# Reworking a nanobody against a DUF6036 domain-containing protein

The target was a DUF6036 domain-containing protein from Acidobacteriota.

Target sequence: MKDQIEVLLSVVRVLDDLQIPYIVVGSVASSLQGFSRATADVDIVVDIHLEQAAPLFAALKDEYYIDEQAIRRAISLRRSFNAINFDSLSKIDVYVIKDDEFSRQELERRRLEALLPGDEMGKVYIASPEDTVLSKLRWYRRGGEVSERQLSDVVGVLKVQSGRLDLEHMRAWADRLDVRDLLEQLLKESAII

Starting nanobody (both chains are numbered sequentially, without an antibody scheme): QVQLQESGGGLVQAGGSLRLSCVASGRKFSDYNNVWFRQAPGKERKFVAAILDGRLRYAESVKGRFTISRDNAKNTVHLQMNSLKPEDTAVYYCHSFKINSSDEYWGKGTQVTVSS

Predicted starting complex, target first:
């Protein structure tokens, strides 16, 4: 946990210095918003352009195993690349933001949150709880619907955030993302509706 | 089909030494990053030693005591463990991967038990 937090904060600091907008997503987000679990990978979505590839590589290459051509390919194809901290071997998966309306609204709705209680200097932008749920359901469906971990993460967010979720937003987007059936099932299982 | 097989584990007294080996079939270790991990009962799996992009890396708890090496002719990665402590008791796993790829493999692990 401390190694992952330290690595996440160091990478986010580089992204901020380069003025690259980002969102922390995945199990780090769902752990902060729902049921915490110890084996969370670090996943970051970035709004990065090709001219930023060389500066990003230069800023990270001394501390991270990272491939500049992989960054360039990820930007061009709107895919992902990895970075691995040489000292801790903590892995960060960096996803280039998709060029679609869901991704734009996810970026706009991001929240600044502390990774550790009371740590004002350790704040990062994290996906909203609504968008954390929506993203995980989309990943679950596209991944062959086999990950009990993804569903458990979603249930945790729904239960912990109960009463504070924008259900209208979630339902409208679940329709557009073709995961409405999954959302309604999990809302019912979580005793939200 | 790639398979990784660890060997060399066992029971040893504190202060002793063990040499772990990992043999790969189907792929050359020289084309991959190579890592030893360990997992103590009830604990998370933790990094021990690595050959990462040609660089040797060690967890702070094992620096000066453990040495990772690779024998390309035998397609084998080794972990020489000296000055063993009870805290080193764990199942040790061999791991190989390529960055930015789904190409990764794990061994089944070998038990190391260090008695006080």
């Amino acid at each position: 946990m401390k190694d992952q937090i330290e690595v996440l904060l160091s990478v986010v600091r580089v992204l901020d210095d380069l003025q690259i907008p980002y969102i922390v997503v995945g199990s780090v987000a769902s752990s902060l918003q729902g049921f915490s679990r110890a084996t969370a990978d670090v996943d970051i979505v970035v709004d990065i352009h090709l001219e930023q590839a060389a500066p990003l590589f230069a800023a990270l290459k001394d501390e991270y195993y990272i491939d500049e051509q992989a960054i360039r390919r990820a930007i061009s194809l709107r895919r992902s690349f990895n970075a691995i901290n040489f000292d801790s071997l903590s892995k960060i998966d960096v996803y280039v933001i998709k060029d679609d309306e869901f991704s734009r609204q996810e970026l706009e709705r991001r929240r600044l949150e502390a990774l550790l209680p009371g740590d004002e200097m350790g704040k990062v932008y994290i996906a909203s709880p609504e968008d954390t749920v929506l993203s995980k359901l989309r990943w679950y469906r596209r991944g062959g619907e086999v990950s009990e971990r993804q569903l458990s993460d979603v249930v945790g967010v729904l239960k912990v955030q109960s009463g504070r979720l924008d259900l209208e937003h979630m339902r409208a987007w679940a329709d557009r993302l073709d995961v409405r059936d999954l959302l309604e099932q999990l809302l019912k299982e979580s005793a939200i509706i | 089909q790639v398979q990784l097989q660890e060997s060399g584990g066992g029971l040893v007294q504190a202060g002793g030494s063990l040499r772990l080996s990992c043999v790969a079939s189907g792929r050359k270790f020289s084309d991959y990053n190579n890592v030893w991990f360990r997992q103590a009962p009830g604990k998370e799996r933790k990094f021990v030693a690595a050959i990462l992009d040609g660089r040797l890396r060690y967890a702070e708890s094992v620096k000066g005591r453990f040495t990772i090496s690779r024998d390309n002719a035998k397609n084998t990665v080794h972990l020489q463990m000296n000055s063993l402590k009870p805290e080193d008791t764990a199942v040790y796993y061999c791991h190989s991967f390529k960055i930015n790829s789904s190409d990764e493999y794990w061994g089944k692990g070998t038990q190391v038990t260090v008695s006080s």

All structures and binding effects here were computed, and none was measured.

## Trial 1

Carrying V35->M + N100->Y, the binder was predicted to bind far more weakly than its parent, the starting design. In CDR1, V35 had rested against target L89. In CDR3, N100 had touched target A70 and F81 and hydrogen-bonded with target N82. The variant had no reliable pose, perhaps because the larger side chains did not fit.

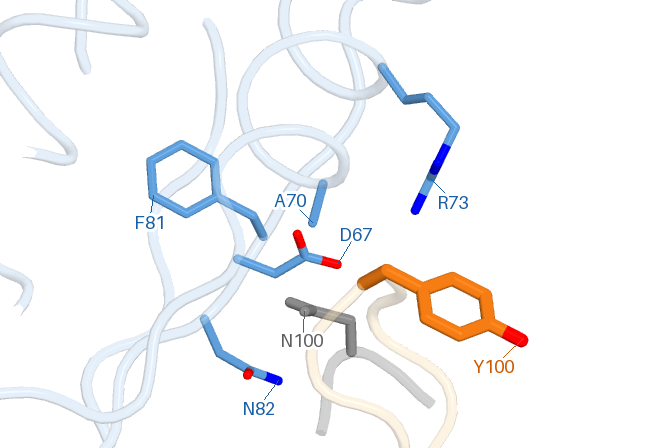
N100->Y near target A70, F81 and N82, with the old side chain gray, the new one orange and target residues blue. Only one of the repeated predictions is pictured each time, with dashes for its possible hydrogen bonds; the discussion ignores those that don't recur across predictions.

## Trial 2

The predicted effect of L52->A + R57->K was strongly unfavorable. Both CDR2 residues had leaned on target F86, and L52 also reached target L89. No dependable binding mode emerged. Alanine removes most of leucine's nonpolar surface, a plausible cost beside these hydrophobic residues.

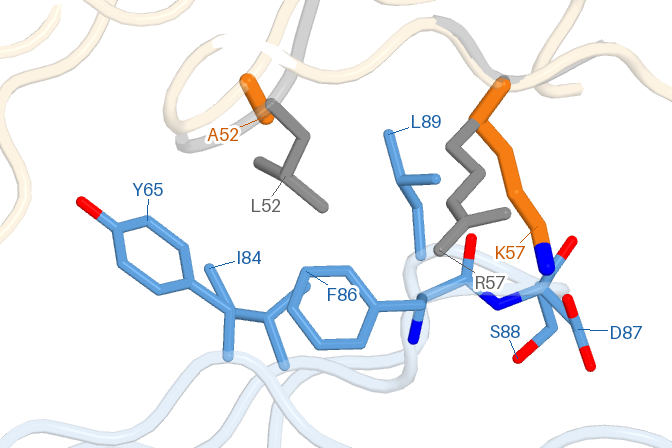
L52->A + R57->K laid onto the parent's pose, near target F86 and L89.

## Trial 3

The L52->N + R57->K form performed far worse than the parent in the predictions, and its placement was uncertain. Asparagine approaches leucine in size, but its polar amide probably suits target F86 and L89 poorly. The lysine shared with trial 2 could also explain both results.

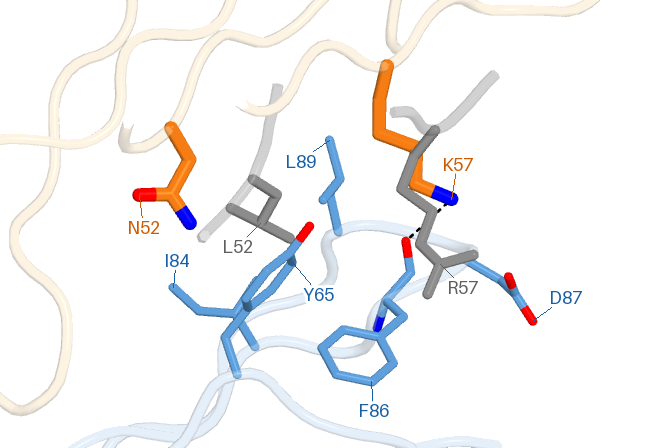
L52->N + R57->K beside target F86, D87 and L89.

## Trial 4

With L52->V + F97->M, modelled binding was much weaker, and no clear pose formed. Valine is hydrophobic but may be too short to span target F86 and L89. Meanwhile, flexible methionine replaced the CDR3 ring that had rested on target I84.

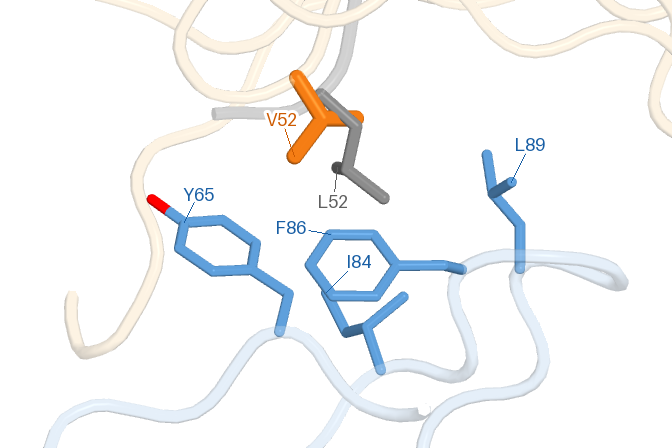
L52->V laid onto the parent's pose, near target F86 and L89.

## Trial 5

The computed effect of Y32->L + I99->L was favorable, and this variant became the parent. CDR1 position 32 had no lasting target contact before or after. In CDR3, I99 had touched target Y65, N82 and I84, while L99 touched Y65, I66 and N82. Moving the branch farther from the backbone may have improved the fit, though an indirect contribution from L32 remained possible.

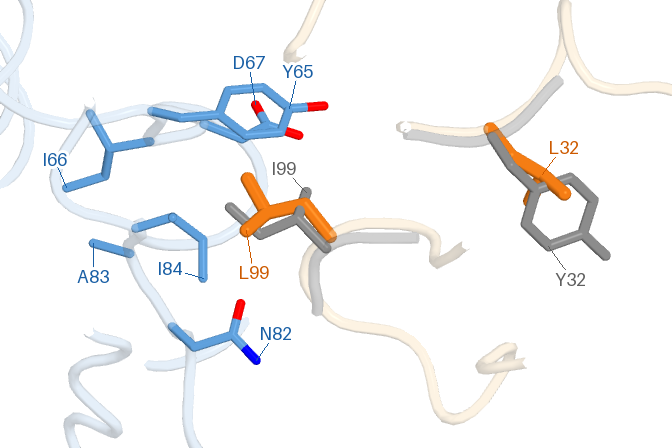
Y32->L + I99->L, shown with target Y65, I66, N82 and I84.

## Trial 6

Against the target, L52->F + R57->T was predicted to do far worse than the parent. Both swaps altered residues lying against target F86, and the complex could not be modelled convincingly. A rigid ring may not fit leucine's space, or threonine may have covered F86 poorly.

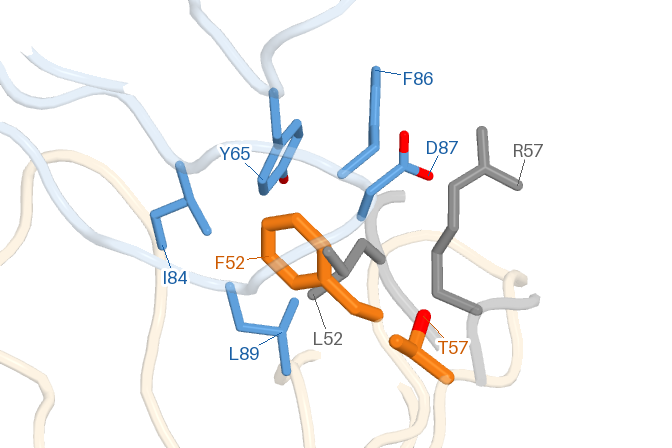
L52->F + R57->T near target F86, D87 and L89.

## Trial 7

Carrying D53->G + D103->E, the binder formed a stronger predicted interaction, and both swaps were kept. In CDR2, D53 had pressed against target Y65. Glycine only grazed that ring, but binder L52 now reached it. Removing the carboxylate may have let a nonpolar neighbor move in. CDR3 position 103 made no consistent target contact either way, so its share of the gain was unclear.

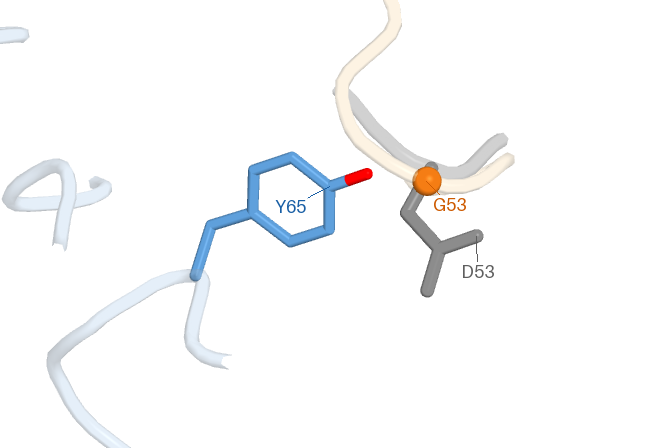
D53->G beside target Y65.

## Trial 8

The modelled effect of L99->S + N100->V was sharply unfavorable, with no trustworthy pose. In the current parent, L99 contacted target Y65, I66, N82 and I84, a largely nonpolar patch that serine could hardly cover. Valine also removed the amide from position 100, beside target N82. Either change could have unseated CDR3.

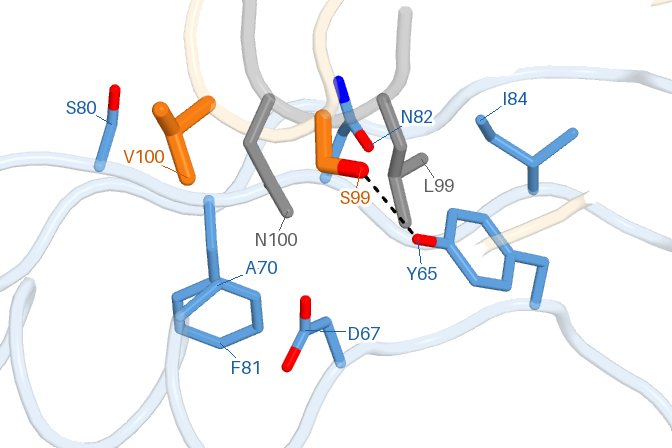
L99->S + N100->V near target Y65, F81, N82 and I84.

## Trial 9

The N33->L + R57->L form fared far worse than the parent in the predictions. In CDR1, N33 had both touched and hydrogen-bonded to target Y65. Leucine kept the contact but lost the bond, while binder L57 still lay against target F86. The missing bond was a plausible cause, since tyrosine offers a hydroxyl as well as a greasy ring.

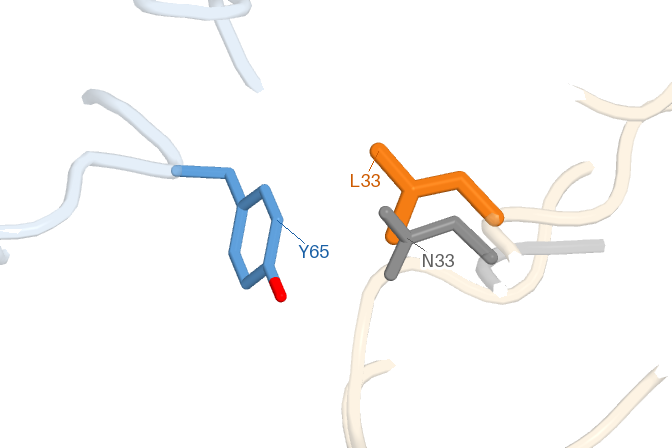
N33->L next to target Y65.

## Trial 10

With R57->Y + L99->M, the binder was expected to bind more weakly than the parent. Y57 stayed on target F86, but M99 lacked leucine's contact with target I66. Binder F47 gained target S88, yet binder N33 lost both its bond and its packing with Y65, and binder R55 left F86. The swaps seemed to disturb their neighbors.

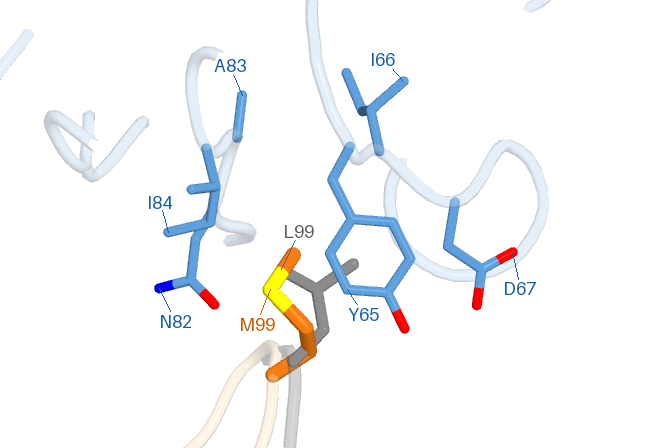
L99->M among target Y65, I66, N82 and I84.

## Trial 11

The predicted effect of L99->H + N100->Q was unfavorable. H99 still touched target Y65, I66 and I84, and now hydrogen-bonded to target N82. Q100 kept A70, F81 and the bond to N82's backbone, but the bond from its own backbone disappeared. The longer amide may have shifted the loop, or histidine may have been too polar for leucine's place.

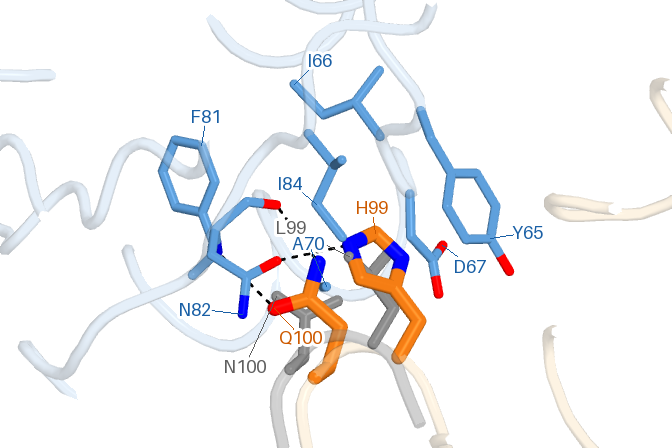
L99->H + N100->Q near target Y65, F81, N82 and I84.

## Trial 12

In the models, the F97->V + N100->M form did much worse than the parent and found no convincing position on the target. Valine offers target I84 less surface than phenylalanine, and methionine cannot reproduce an amide's hydrogen bonding near target N82. Their separate costs were unknown.

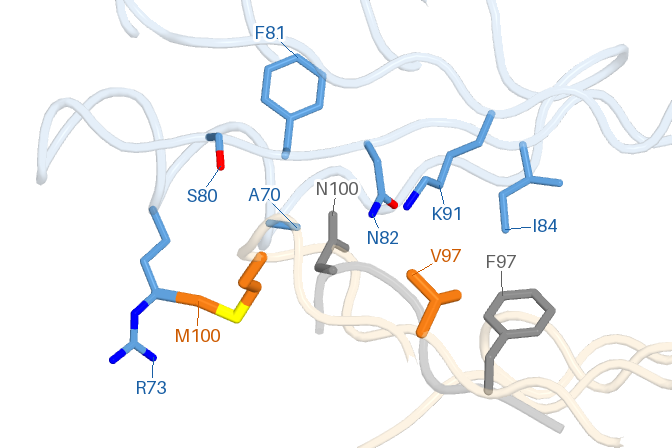
F97->V + N100->M near target F81, N82 and I84.

## Trial 13

Carrying A50->G + R55->P, the binder had a far weaker predicted interaction. In CDR2, A50 had brushed target L89 and R55 had lain against target F86. Neither replacement held a contact, and binder V35 also lost L89. Glycine's flexibility or proline's constrained backbone may have reshaped CDR2 and loosened this patch.

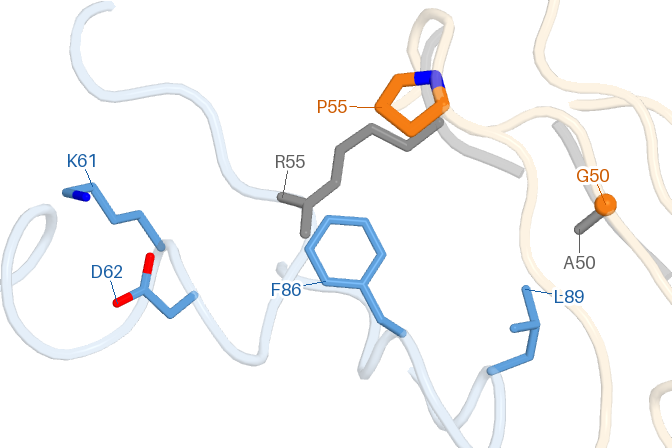
A50->G + R55->P near target D62, F86 and L89.

## Trial 14

The computed effect of G53->A + N100->T was strongly unfavorable, and the pose was unresolved. Alanine added a methyl where glycine had skimmed target Y65, possibly crowding the loop. Threonine is polar, but its short, branched side chain may not bond to target N82 as asparagine did.

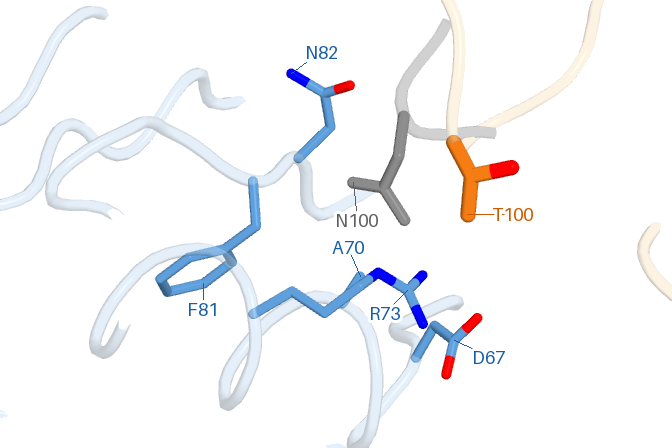
N100->T near target A70, F81 and N82.

## Trial 15

The N33->L + R55->W form was predicted to perform far worse than the parent, and no reliable complex emerged. As in trial 9, leucine could not supply the side-chain hydrogen bond to target Y65. Tryptophan also put a bulky ring where flexible arginine had met target F86, which may have added strain.

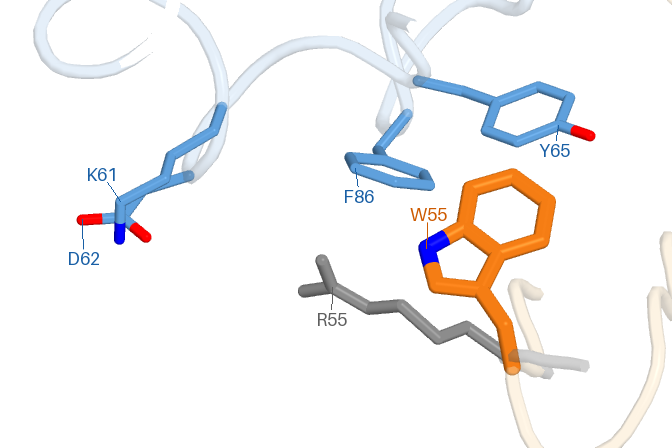
R55->W laid onto the parent's pose, near target D62, Y65 and F86.

## Trial 16

With R57->S + K98->I, the binder formed a stronger predicted interaction and became the new parent. S57 traded arginine's packing on target F86 for a hydrogen bond to that residue's backbone. Binder R55 gained a bond to the backbone of target D62, and framework residue F47 reached target S88. The small serine may have allowed a closer approach. CDR3 position 98 had no persistent target contact in either form, but could have helped indirectly.

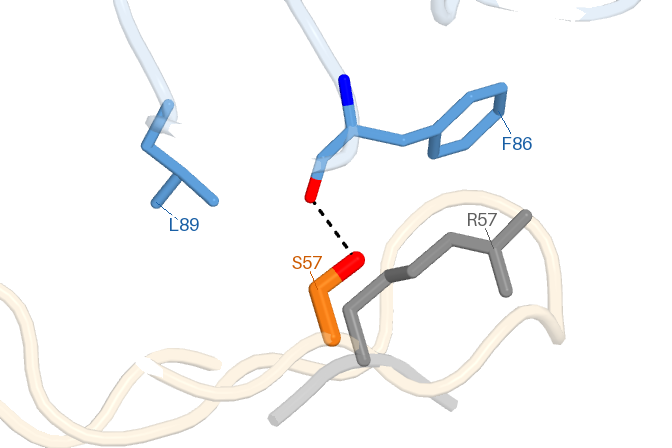
R57->S beside target F86 and L89.

## Trial 17

The modelled effect of G53->P + S57->K was heavily unfavorable. P53 met target Y65 more fully than glycine had, while K57 lay against target F86 and formed a salt bridge with target D87. However, serine's bond to the F86 backbone vanished, as did binder R55's bond to target D62. Those bonds, or glycine's freedom, may have mattered more than the new contacts.

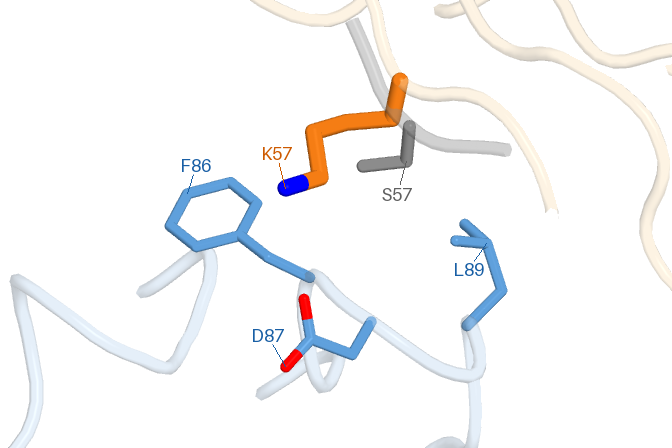
S57->K near target F86, D87 and L89.

## What this target wants from a binder

The best design came from trial 16 and was predicted to bind far better than the start, with a confidently modelled interface. It carried Y32->L + D53->G + R57->S + K98->I + I99->L + D103->E.

Final sequence: QVQLQESGGGLVQAGGSLRLSCVASGRKFSDLNNVWFRQAPGKERKFVAAILGGRLSYAESVKGRFTISRDNAKNTVHLQMNSLKPEDTAVYYCHSFILNSSEEYWGKGTQVTVSS

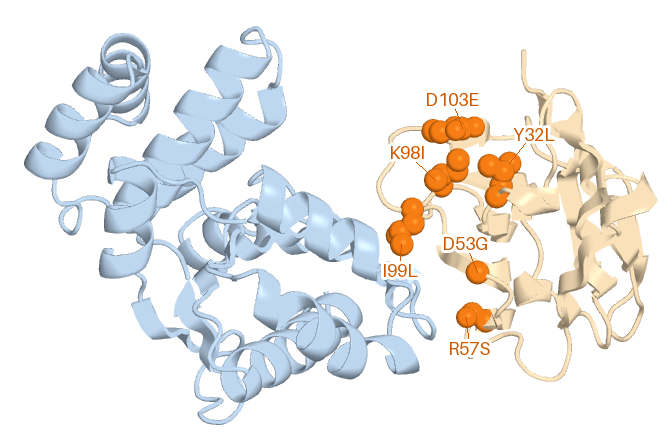
The final complex, with the target pale blue, the binder pale orange and side chains that differ from the start as orange spheres.

Every trial paired its swaps, so preferences at single positions remained inferences.

The predictions favored well-fitted nonpolar side chains over the target's hydrophobic surface. Binder L52 spanned target Y65, F86 and L89, while V35, F47 and A50 also covered L89. In CDR3, F97 rested on target I84, and L99 reached target Y65, I66, N82 and I84.

They also favored specific hydrogen bonds: binder N33 to target Y65, binder N100 to target N82, and binder R55 and S57 to the target backbone at D62 and F86. Glycine was preferred at binder position 53, possibly for the room it left.

Replacing binder N33, L52, R55, F97 or N100 looked risky, since every variant that did so had weaker predicted binding. So did those with alanine or proline in place of G53, or lysine at 57, even when it made a salt bridge. Above all, the predictions favored keeping the nonpolar packing and its surrounding hydrogen bonds intact together.